Mutations on a helical minibinder against a PadR family regulator

The target is a PadR family transcriptional regulator from Bacillales; the sequence shown may be one domain of it. Proteins of this family typically bind DNA and control transcription. The binder is a minibinder of 92 residues. All structures and binding outcomes described here are computed, not measured.

Target sequence: MMKGIIDGCLLSIINEKEVYGYELAEQLEAYGFEAFSEGTIYPLLLRMQKEELVTSTLRKSTAGPKRKYYSLTKKGEEELAQFKSRWTLLEANVNRVLQKKTKGE

Starting design: PLSLKEIEELLESKKIDIFDDGQKKFLRYVLDKVKNNPKGFELVSEMLENGKDMLSLYYNDPSKRKAAYSDIVQFYYDFKYEGREIVEKYAQ

In silico complex, binder last:
């Protein structure tokens, strides 16, 4: 259920600054997404990279292991903009259904 | 990158006991499939070198353990996906 929504959230977080997976997991938790462990986020990042929505650079941030730092591609920026538009419409429609305000399909 | 001997020492060490038996078997599977292909071995060796560095931090530096654990989780997901692709492209 959250799959498409979390993709948009990840794109938004990555758009603010280049980050690696641990930082993404921490930020999602800070926004209140409790169900997203590292085991949930990393498959999504791999798919987004395969779909060319994000790119990664493997580098050291300090004297430690190399980490994948993610940033948006141009396609990713466009997808984020589209996600924001779709979310506005979806939120309004879902709210109408949940308030039991009847409209046809 | 790690030599084949260094990788074998890593895979036989207790440091990889953070991985379950299936994960350990997959690490060995990928190594065995590419160890005689120079290009495939180079790619796998680079991944395993980074994994070794993460394991070192996890076991030896309490201040970095939480971040190192997250790195190790991501390492296995990357290895599972990219290692299979390397095997498909370069395995003998």
């Amino acid at each position: 259920m959250m799959k498409g929504i979390i993709d948009g959230c990840l794109l938004s977080i990555i758009n603010e600054k280049e980050v690696y997976g641990y930082e993404l997991a921490e930020q999602l938790e800070a926004y209140g997404f409790e169900a997203f462990s590292e085991g949930t986020i990393y498959p999504l990042l791999l798919r987004m990279q395969k779909e060319e929505l994000v790119t990664s650079t493997l580098r050291k941030s300090t004297a430690g292991p190399k980490r994948k730092y993610y940033s948006l591609t141009k396609k990713g920026e466009e997808e984020l903009a589209q996600f924001k538009s779709r979310w506005t419409l979806l939120e309004a429609n879902v709210n109408r259904v949940l308030q039991k305000k009847t409209k046809g399909e | 990158p790690l030599s084949l001997k260094e990788i074998e020492e890593l895979l036989e060490s207790k440091k990889i006991d953070i991985f379950d038996d299936g994960q350990k078997k997959f690490l060995r599977y990928v190594l065995d499939k590419v160890k005689n292909n120079p290009k495939g071995f180079e790619l796998v060796s680079e991944m395993l070198e980074n994994g070794k560095d993460m394991l070192s931090l996890y076991y030896n530096d309490p201040s970095k353990r939480k971040a190192a654990y997250s790195d190790i989780v991501q390492f296995y997901y990357d290895f599972k996906y990219e290692g299979r692709e390397i095997v498909e492209k370069y395995a003998q």

The site combines three kinds of surface. Target helices offer Tyr22, Glu38, Gly39, Tyr42, Pro43 and Leu46; a loop offers Pro65 and Lys66; neighbouring strands offer Arg67, Lys68 and Tyr70. The surface is therefore partly aromatic and partly basic, with one acidic spot at Glu38. The binder meets it with two helices. Helix 4 covers the loop through Asn50, Asp53, Met54 and Leu57, while helix 5 runs along the rest, from Lys66 to Glu82. Each mutant below is compared with the best design so far, which at first is the starting design.

1. What happens when a polar residue facing the loop becomes apolar? The mutation is Asn50Met, in binder helix 4. Asn50 rests against target Lys66 and its side chain hydrogen-bonds to the backbone of that residue. Result: the mutant is predicted to bind far more weakly, so the starting design stays in place. The model gives no reliable placement for Met50. A likely reason is that methionine's apolar side chain cannot replace the hydrogen bond.

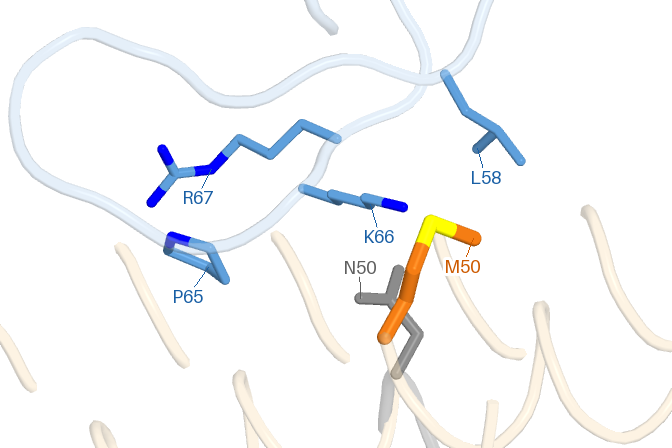
Asn50Met near target residues Leu58, Pro65, Lys66 and Arg67, with the old side chain in gray, the new one in orange and the target's residues in blue. Throughout, dashed lines are the polar contacts of just the one model drawn; the text counts only contacts that most of the models share.

2. How much does a charge opposite an arginine matter? The mutation is Asp71Ser, in binder helix 5. Asp71 lies against target Arg67 and forms a salt bridge with it. Result: a large predicted loss, and the best design so far is unchanged. Ser71 has no trustworthy position in the model. Serine is polar but uncharged, so the loss probably reflects the missing salt bridge.

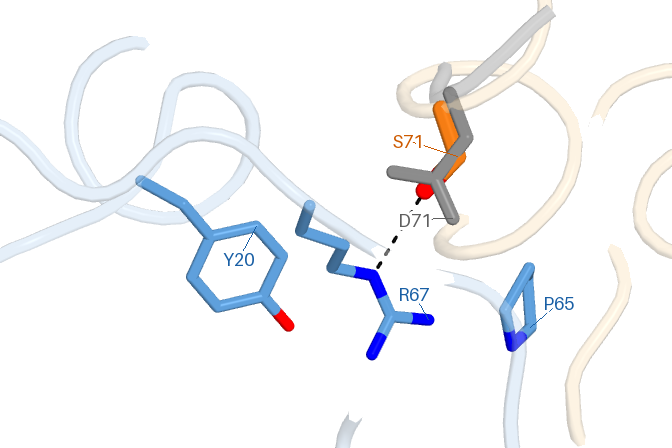
Asp71Ser near target residues Tyr20, Pro65 and Arg67.

3. Can a long, charged side chain take the place of a greasy one over the loop? The mutation is Leu57Arg, in binder helix 4, where Leu57 sits against target Pro65. Result: affinity is expected to be greatly reduced, and the mutant is set aside. Where Arg57 goes cannot be read with confidence. One plausible reason is that a positive charge is unwelcome near the target's own Lys66 and Arg67.

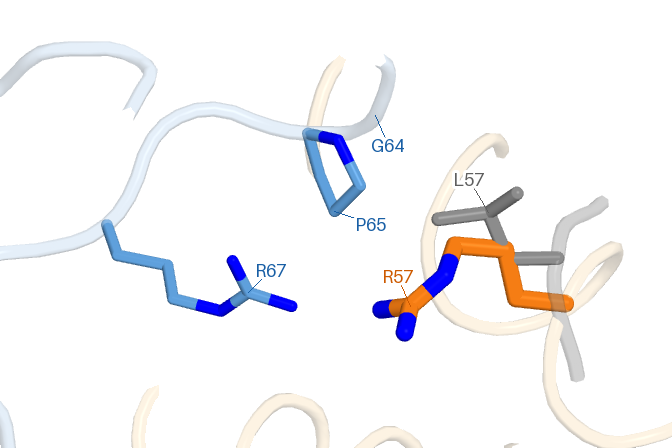
Leu57Arg near target residues Gly64, Pro65 and Arg67.

4. What if one acidic residue is reversed in charge while another is only lengthened? The mutations are Asp71Lys/Asp78Glu, both in binder helix 5. Asp71 pairs with target Arg67, and Asp78 forms a salt bridge with target Lys68. Result: the double mutant is predicted to bind far more weakly, and the starting design remains the reference. Neither new side chain is placed reliably. Lys71 would put like charge near Arg67, a likely source of trouble, but the two mutations are not separated here.

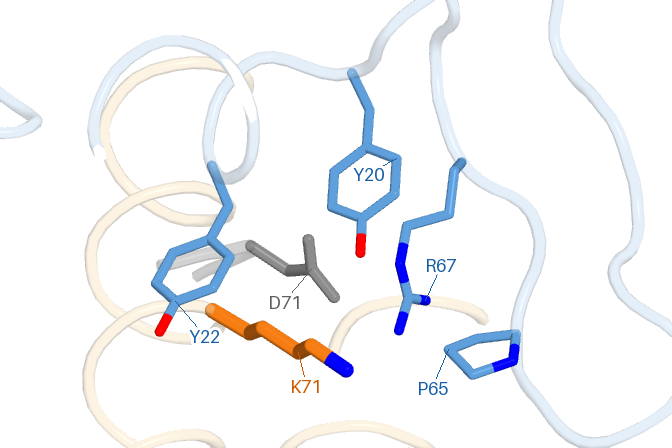
Asp71Lys, from the mutant Asp71Lys/Asp78Glu, near target residues Tyr20, Tyr22, Pro65 and Arg67.

5. Does a small residue beside a tyrosine leave room for an aromatic ring? The mutation is Ala67Phe, in binder helix 5, where Ala67 touches target Tyr22. Result: a predicted loss, so alanine is kept. The model does not settle on a position for Phe67. The ring may be too bulky for the spot, or too apolar beside target Arg67; the contacts cannot decide between these.

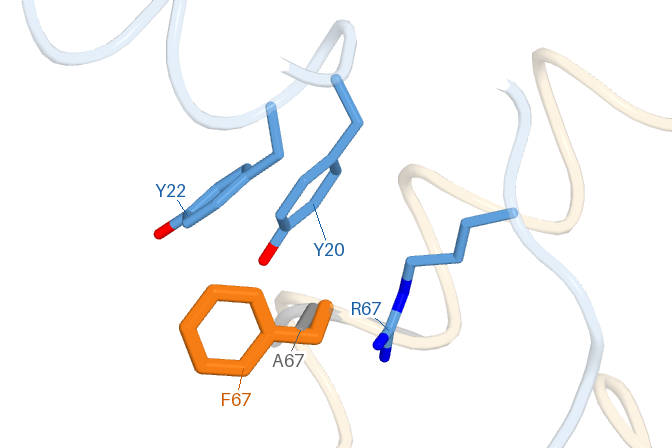
Ala67Phe near target residues Tyr20, Tyr22 and Arg67.

6. If the charge stays the same, does side-chain length matter? The mutation is Asp78Glu, alone this time. Asp78, in binder helix 5, lies against target Lys68 and forms a salt bridge with it. Result: the mutant is predicted to bind more weakly, and Asp78 stays. Glu78 cannot be placed with confidence. Since the charge is unchanged, the longer side chain is the likely problem. This mutation is therefore unfavourable by itself, though the loss is smaller than for the double mutant containing it.

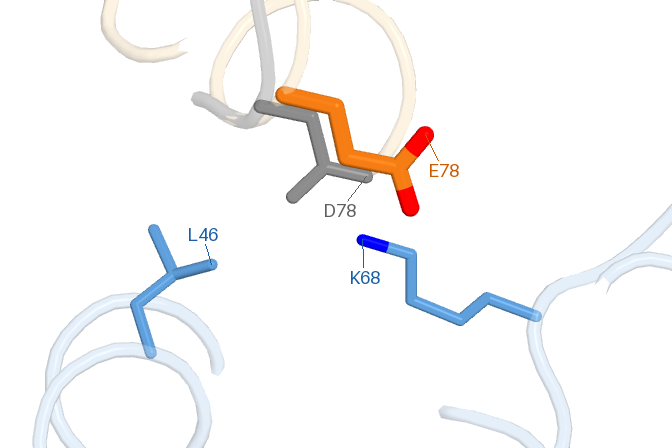
Asp78Glu near target residues Leu46 and Lys68.

7. Can a small polar residue be exchanged for a larger acidic one? The mutation is Ser70Glu, in binder helix 5. Ser70 sits against target Tyr22 and Glu38, and hydrogen-bonds to target Tyr42 through both its side chain and its backbone. Result: affinity is expected to fall, and serine is retained. The pose of Glu70 is uncertain. Repulsion from target Glu38 is a reasonable explanation, since both side chains are acidic.

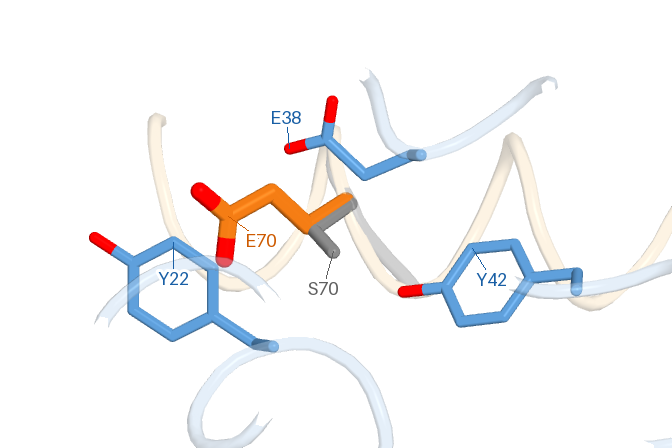
Ser70Glu, laid onto the earlier design's pose, near target residues Tyr22, Glu38 and Tyr42.

8. Would a basic residue do well next to the target's acidic one? The mutation is Val73Arg, in binder helix 5, where Val73 rests against target Glu38 and Tyr42. Result: the mutant is predicted to bind more weakly, despite the opposite charge nearby, and valine stays. No dependable contacts can be read for Arg73. Perhaps a compact apolar side chain suits this spot better than a long charged one.

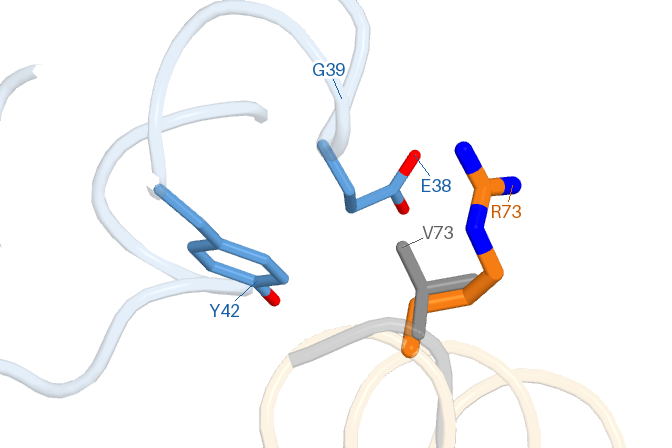
Val73Arg near target residues Glu38, Gly39 and Tyr42.

9. What does a negative charge do in place of a neutral side chain of similar size? The mutation is Gln74Glu, in binder helix 5. Gln74 lies against target Tyr42 and hydrogen-bonds to target Tyr70. Result: a predicted gain, and this mutant becomes the best design so far. Glu74 keeps both contacts. Elsewhere, the backbone hydrogen bond from Ser70 to target Tyr42 and the salt bridge from Glu82 to target Lys68 are both lost. The listed contacts therefore do not explain the gain; a general attraction between added negative charge and a basic surface is only a possibility.

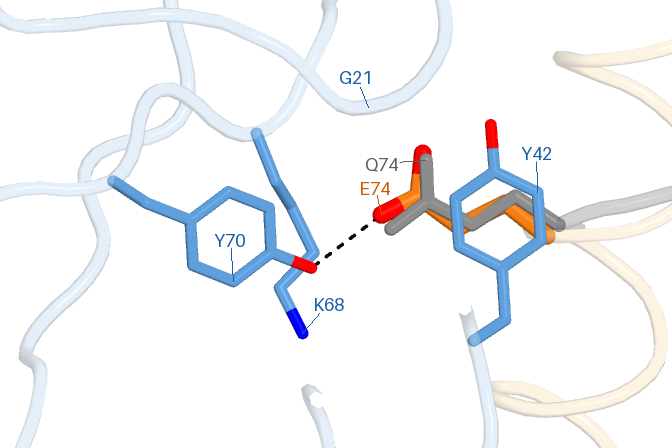
Gln74Glu near target residues Gly21, Tyr42, Lys68 and Tyr70.

10. How tolerant are two neighbouring polar positions of small changes? The mutations are Ser70Thr/Glu74Asn, in binder helix 5. Ser70 touches target Tyr22 and Glu38 and hydrogen-bonds to target Tyr42; Glu74 touches Tyr42 and hydrogen-bonds to target Tyr70. Result: a large predicted loss, so the design with Glu74 is kept. Neither new residue has a reliable pose. Threonine is bulkier than serine, and asparagine is shorter than glutamate and uncharged. Either could be responsible, and this mutant cannot say which.

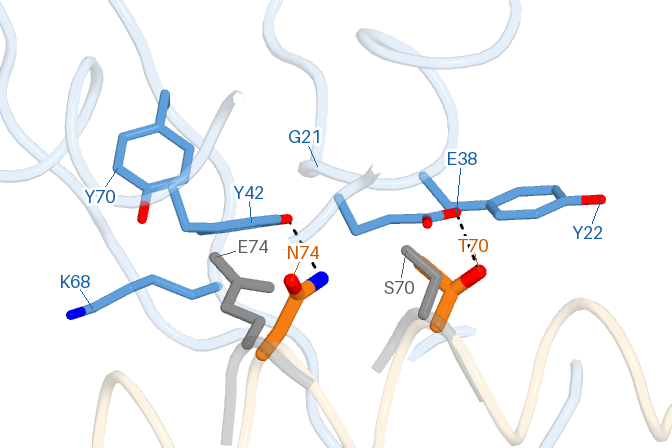
Ser70Thr/Glu74Asn near target residues Gly21, Tyr22, Glu38, Tyr42, Lys68 and Tyr70.

11. Can a lysine cover the loop proline as well as a methionine does? The mutation is Met54Lys, in binder helix 4, where Met54 sits against target Pro65. Result: the mutant is predicted to bind more weakly and is not carried forward. Yet Lys54 still touches Pro65, and the backbone of Ser70 regains its hydrogen bond to target Tyr42. Contacts alone do not account for the loss; positive charge close to the target's basic Lys66 may contribute.

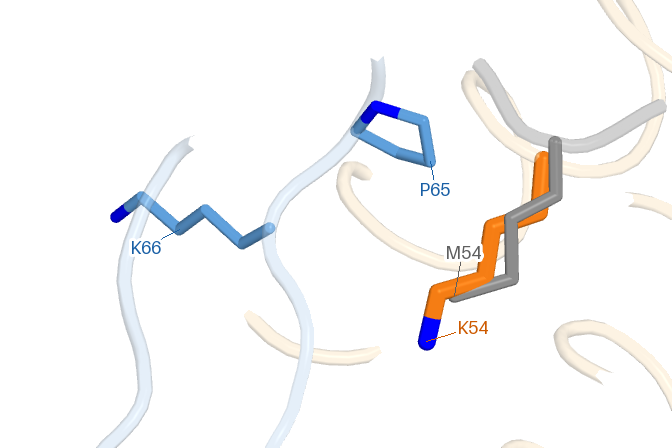
Met54Lys near target residues Pro65 and Lys66.

12. What does an acidic side chain do where alanine now stands? The mutation is Ala67Glu, in binder helix 5. As before, Ala67 touches only target Tyr22. Result: this mutant is predicted to bind more tightly and becomes the best design so far. Glu67 reaches target Tyr20, Tyr22 and Arg67, with a hydrogen bond to Tyr20 and a salt bridge to Arg67. The new charge pairing is the likely reason.

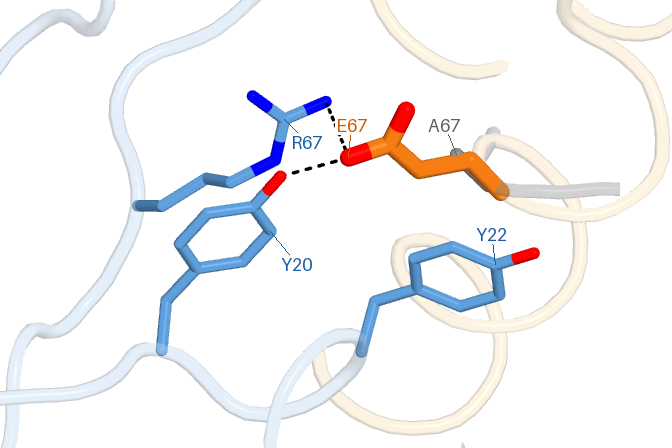
Ala67Glu near target residues Tyr20, Tyr22 and Arg67.

13. Are two tyrosines near the end of the interface worth their size? The mutations are Tyr77Val/Tyr81Asp, in binder helix 5. Tyr77 lies against target Tyr42 and Pro43, and Tyr81 against target Leu46 and Lys50. Result: the pair is expected to enhance affinity, and it joins the best design so far. Val77 keeps its contacts and adds Leu46. Asp81 still touches Leu46 and gains a salt bridge with Lys50, as does binder Glu85. On the other side, binder Arg84 now brings like charge close to Lys50, and Asp78 loses its packing against Lys68. Added acidity around Lys50 probably helps, but the two mutations are not tested apart.

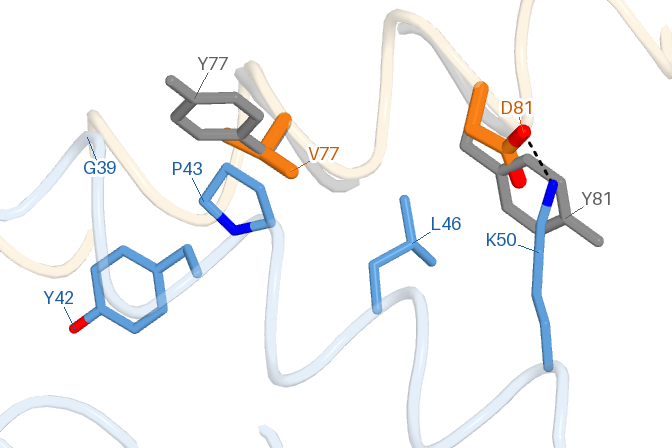
Tyr77Val/Tyr81Asp near target residues Gly39, Tyr42, Pro43, Leu46 and Lys50.

14. Does the valine beside the acidic spot accept an acidic replacement? The mutation is Val73Asp, in binder helix 5, where Val73 touches target Glu38 and Tyr42. Result: affinity is expected to be greatly reduced, and valine remains. Asp73 has no reliable pose. Repulsion from Glu38 may add to the loss of an apolar side chain, which arginine at this position also removes.

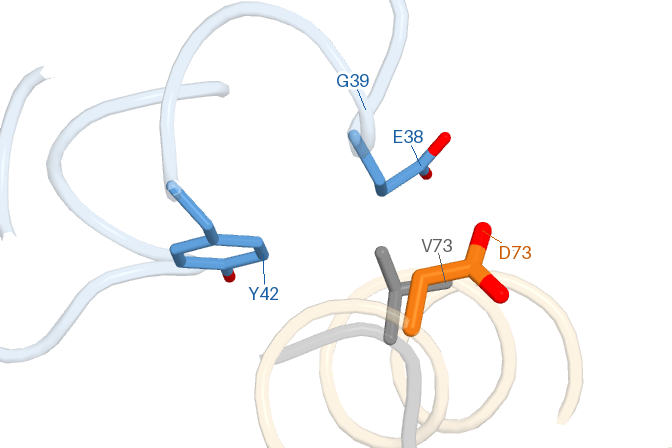
Val73Asp, laid onto the earlier design's pose, near target residues Glu38, Gly39 and Tyr42.

15. Two acidic residues now face the same arginine; can one be shortened and the other made apolar? The mutations are Glu67Asp/Asp71Leu, in binder helix 5. Both old residues form salt bridges with target Arg67, and Glu67 also hydrogen-bonds to target Tyr20. Result: a large predicted loss, leaving the best design so far untouched. The new side chains cannot be placed with confidence. Leu71 removes a charge facing Arg67, a likely cost, though the share due to Asp67 is unknown.

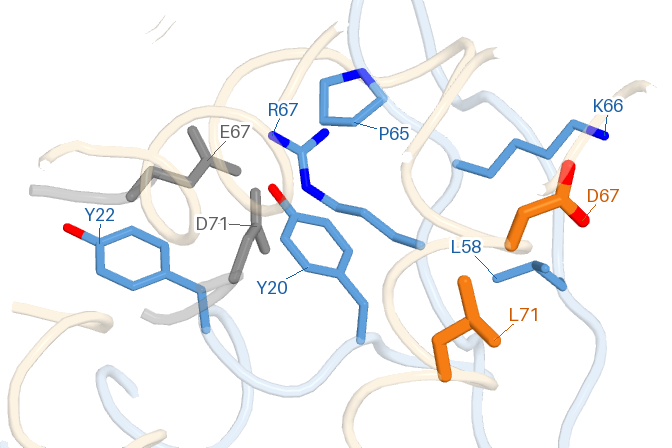
Glu67Asp/Asp71Leu, laid onto the earlier design's pose, near target residues Tyr20, Tyr22, Leu58, Pro65, Lys66 and Arg67.

16. Does a tyrosine at the edge of the interface earn its place? The mutation is Tyr69Leu, in binder helix 5, where Tyr69 rests against target Glu38. Result: predicted affinity is about the same, and the design with Tyr69 is retained. Leu69 makes no lasting contact with the target, so the tyrosine's contact with Glu38 appears to contribute little.

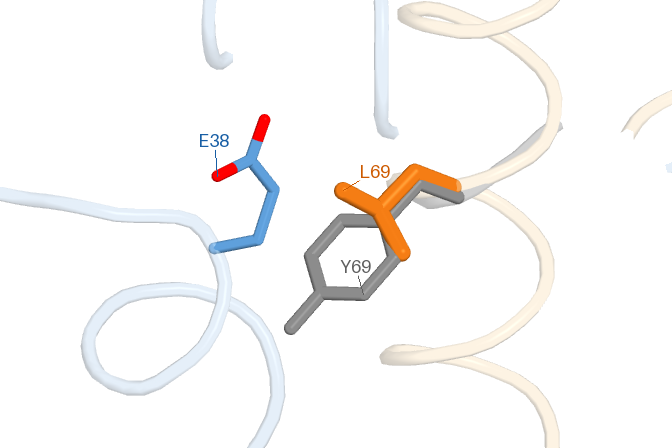
Tyr69Leu near target residue Glu38.

17. With glutamate now at position 67, can an aromatic ring replace it? The mutation is Glu67Phe, in binder helix 5. Glu67 touches target Tyr20, Tyr22 and Arg67, hydrogen-bonding to the first and forming a salt bridge with the last. Result: the mutant is predicted to bind far more weakly, and glutamate stays. Phe67 has no dependable pose. Phenylalanine carries no charge to pair with Arg67, which probably explains much of the loss.

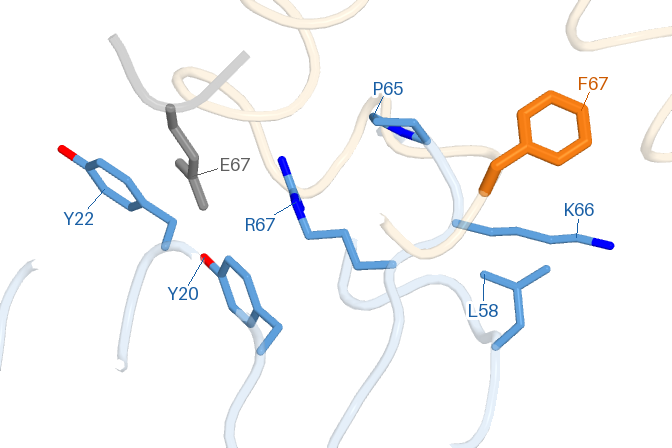
Glu67Phe, laid onto the earlier design's pose, near target residues Tyr20, Tyr22, Leu58, Pro65, Lys66 and Arg67.

The overall best is the design from the thirteenth mutant. It carries Ala67Glu, Gln74Glu, Tyr77Val and Tyr81Asp, and it is predicted to bind far more tightly than the starting design, with a confidently modelled interface.

Final design: PLSLKEIEELLESKKIDIFDDGQKKFLRYVLDKVKNNPKGFELVSEMLENGKDMLSLYYNDPSKRKEAYSDIVEFYVDFKDEGREIVEKYAQ

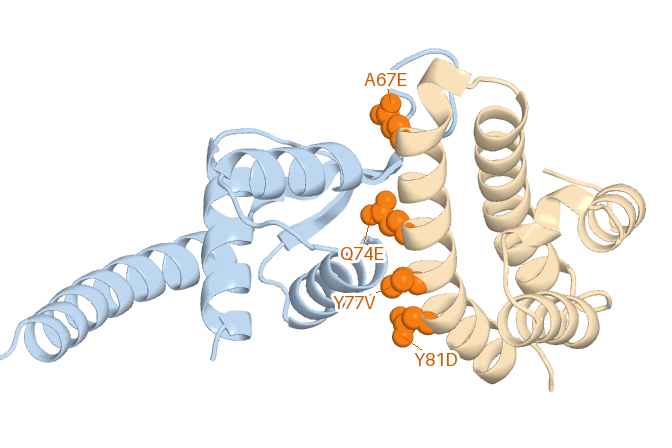
The whole final complex, with the target in pale blue, the binder in pale orange and the side chains that differ from the start as orange spheres.

What does this target want from a binder? The predictions favor acidic side chains on helix 5 opposite the target's basic residues. Position 67 favors glutamate, which reaches Arg67 and Tyr20; phenylalanine there is unfavourable in both designs that test it. Position 71 favors aspartate, also facing Arg67: serine alone brings a large predicted loss, while lysine and leucine are tried only alongside other mutations. Position 78 favors aspartate against Lys68, and the longer glutamate is worse. At position 74, glutamate is preferred to glutamine, for reasons the contacts leave open.

Next to Glu38 and Tyr42 the needs differ. Position 73 favors valine over either charge, and position 70 favors a small serine over glutamate; threonine there is tested only together with another change. Valine at 77 and aspartate at 81 are favored as a pair, without separate credit. Position 69 looks permissive, at least toward leucine.

On helix 4, the loop favors asparagine at 50, which hydrogen-bonds to the backbone of Lys66, and apolar leucine and methionine at 57 and 54 over Pro65. The main things to avoid, according to these predictions, are positive charges over the basic loop, the loss of acidic partners for Arg67, and charged side chains at position 73.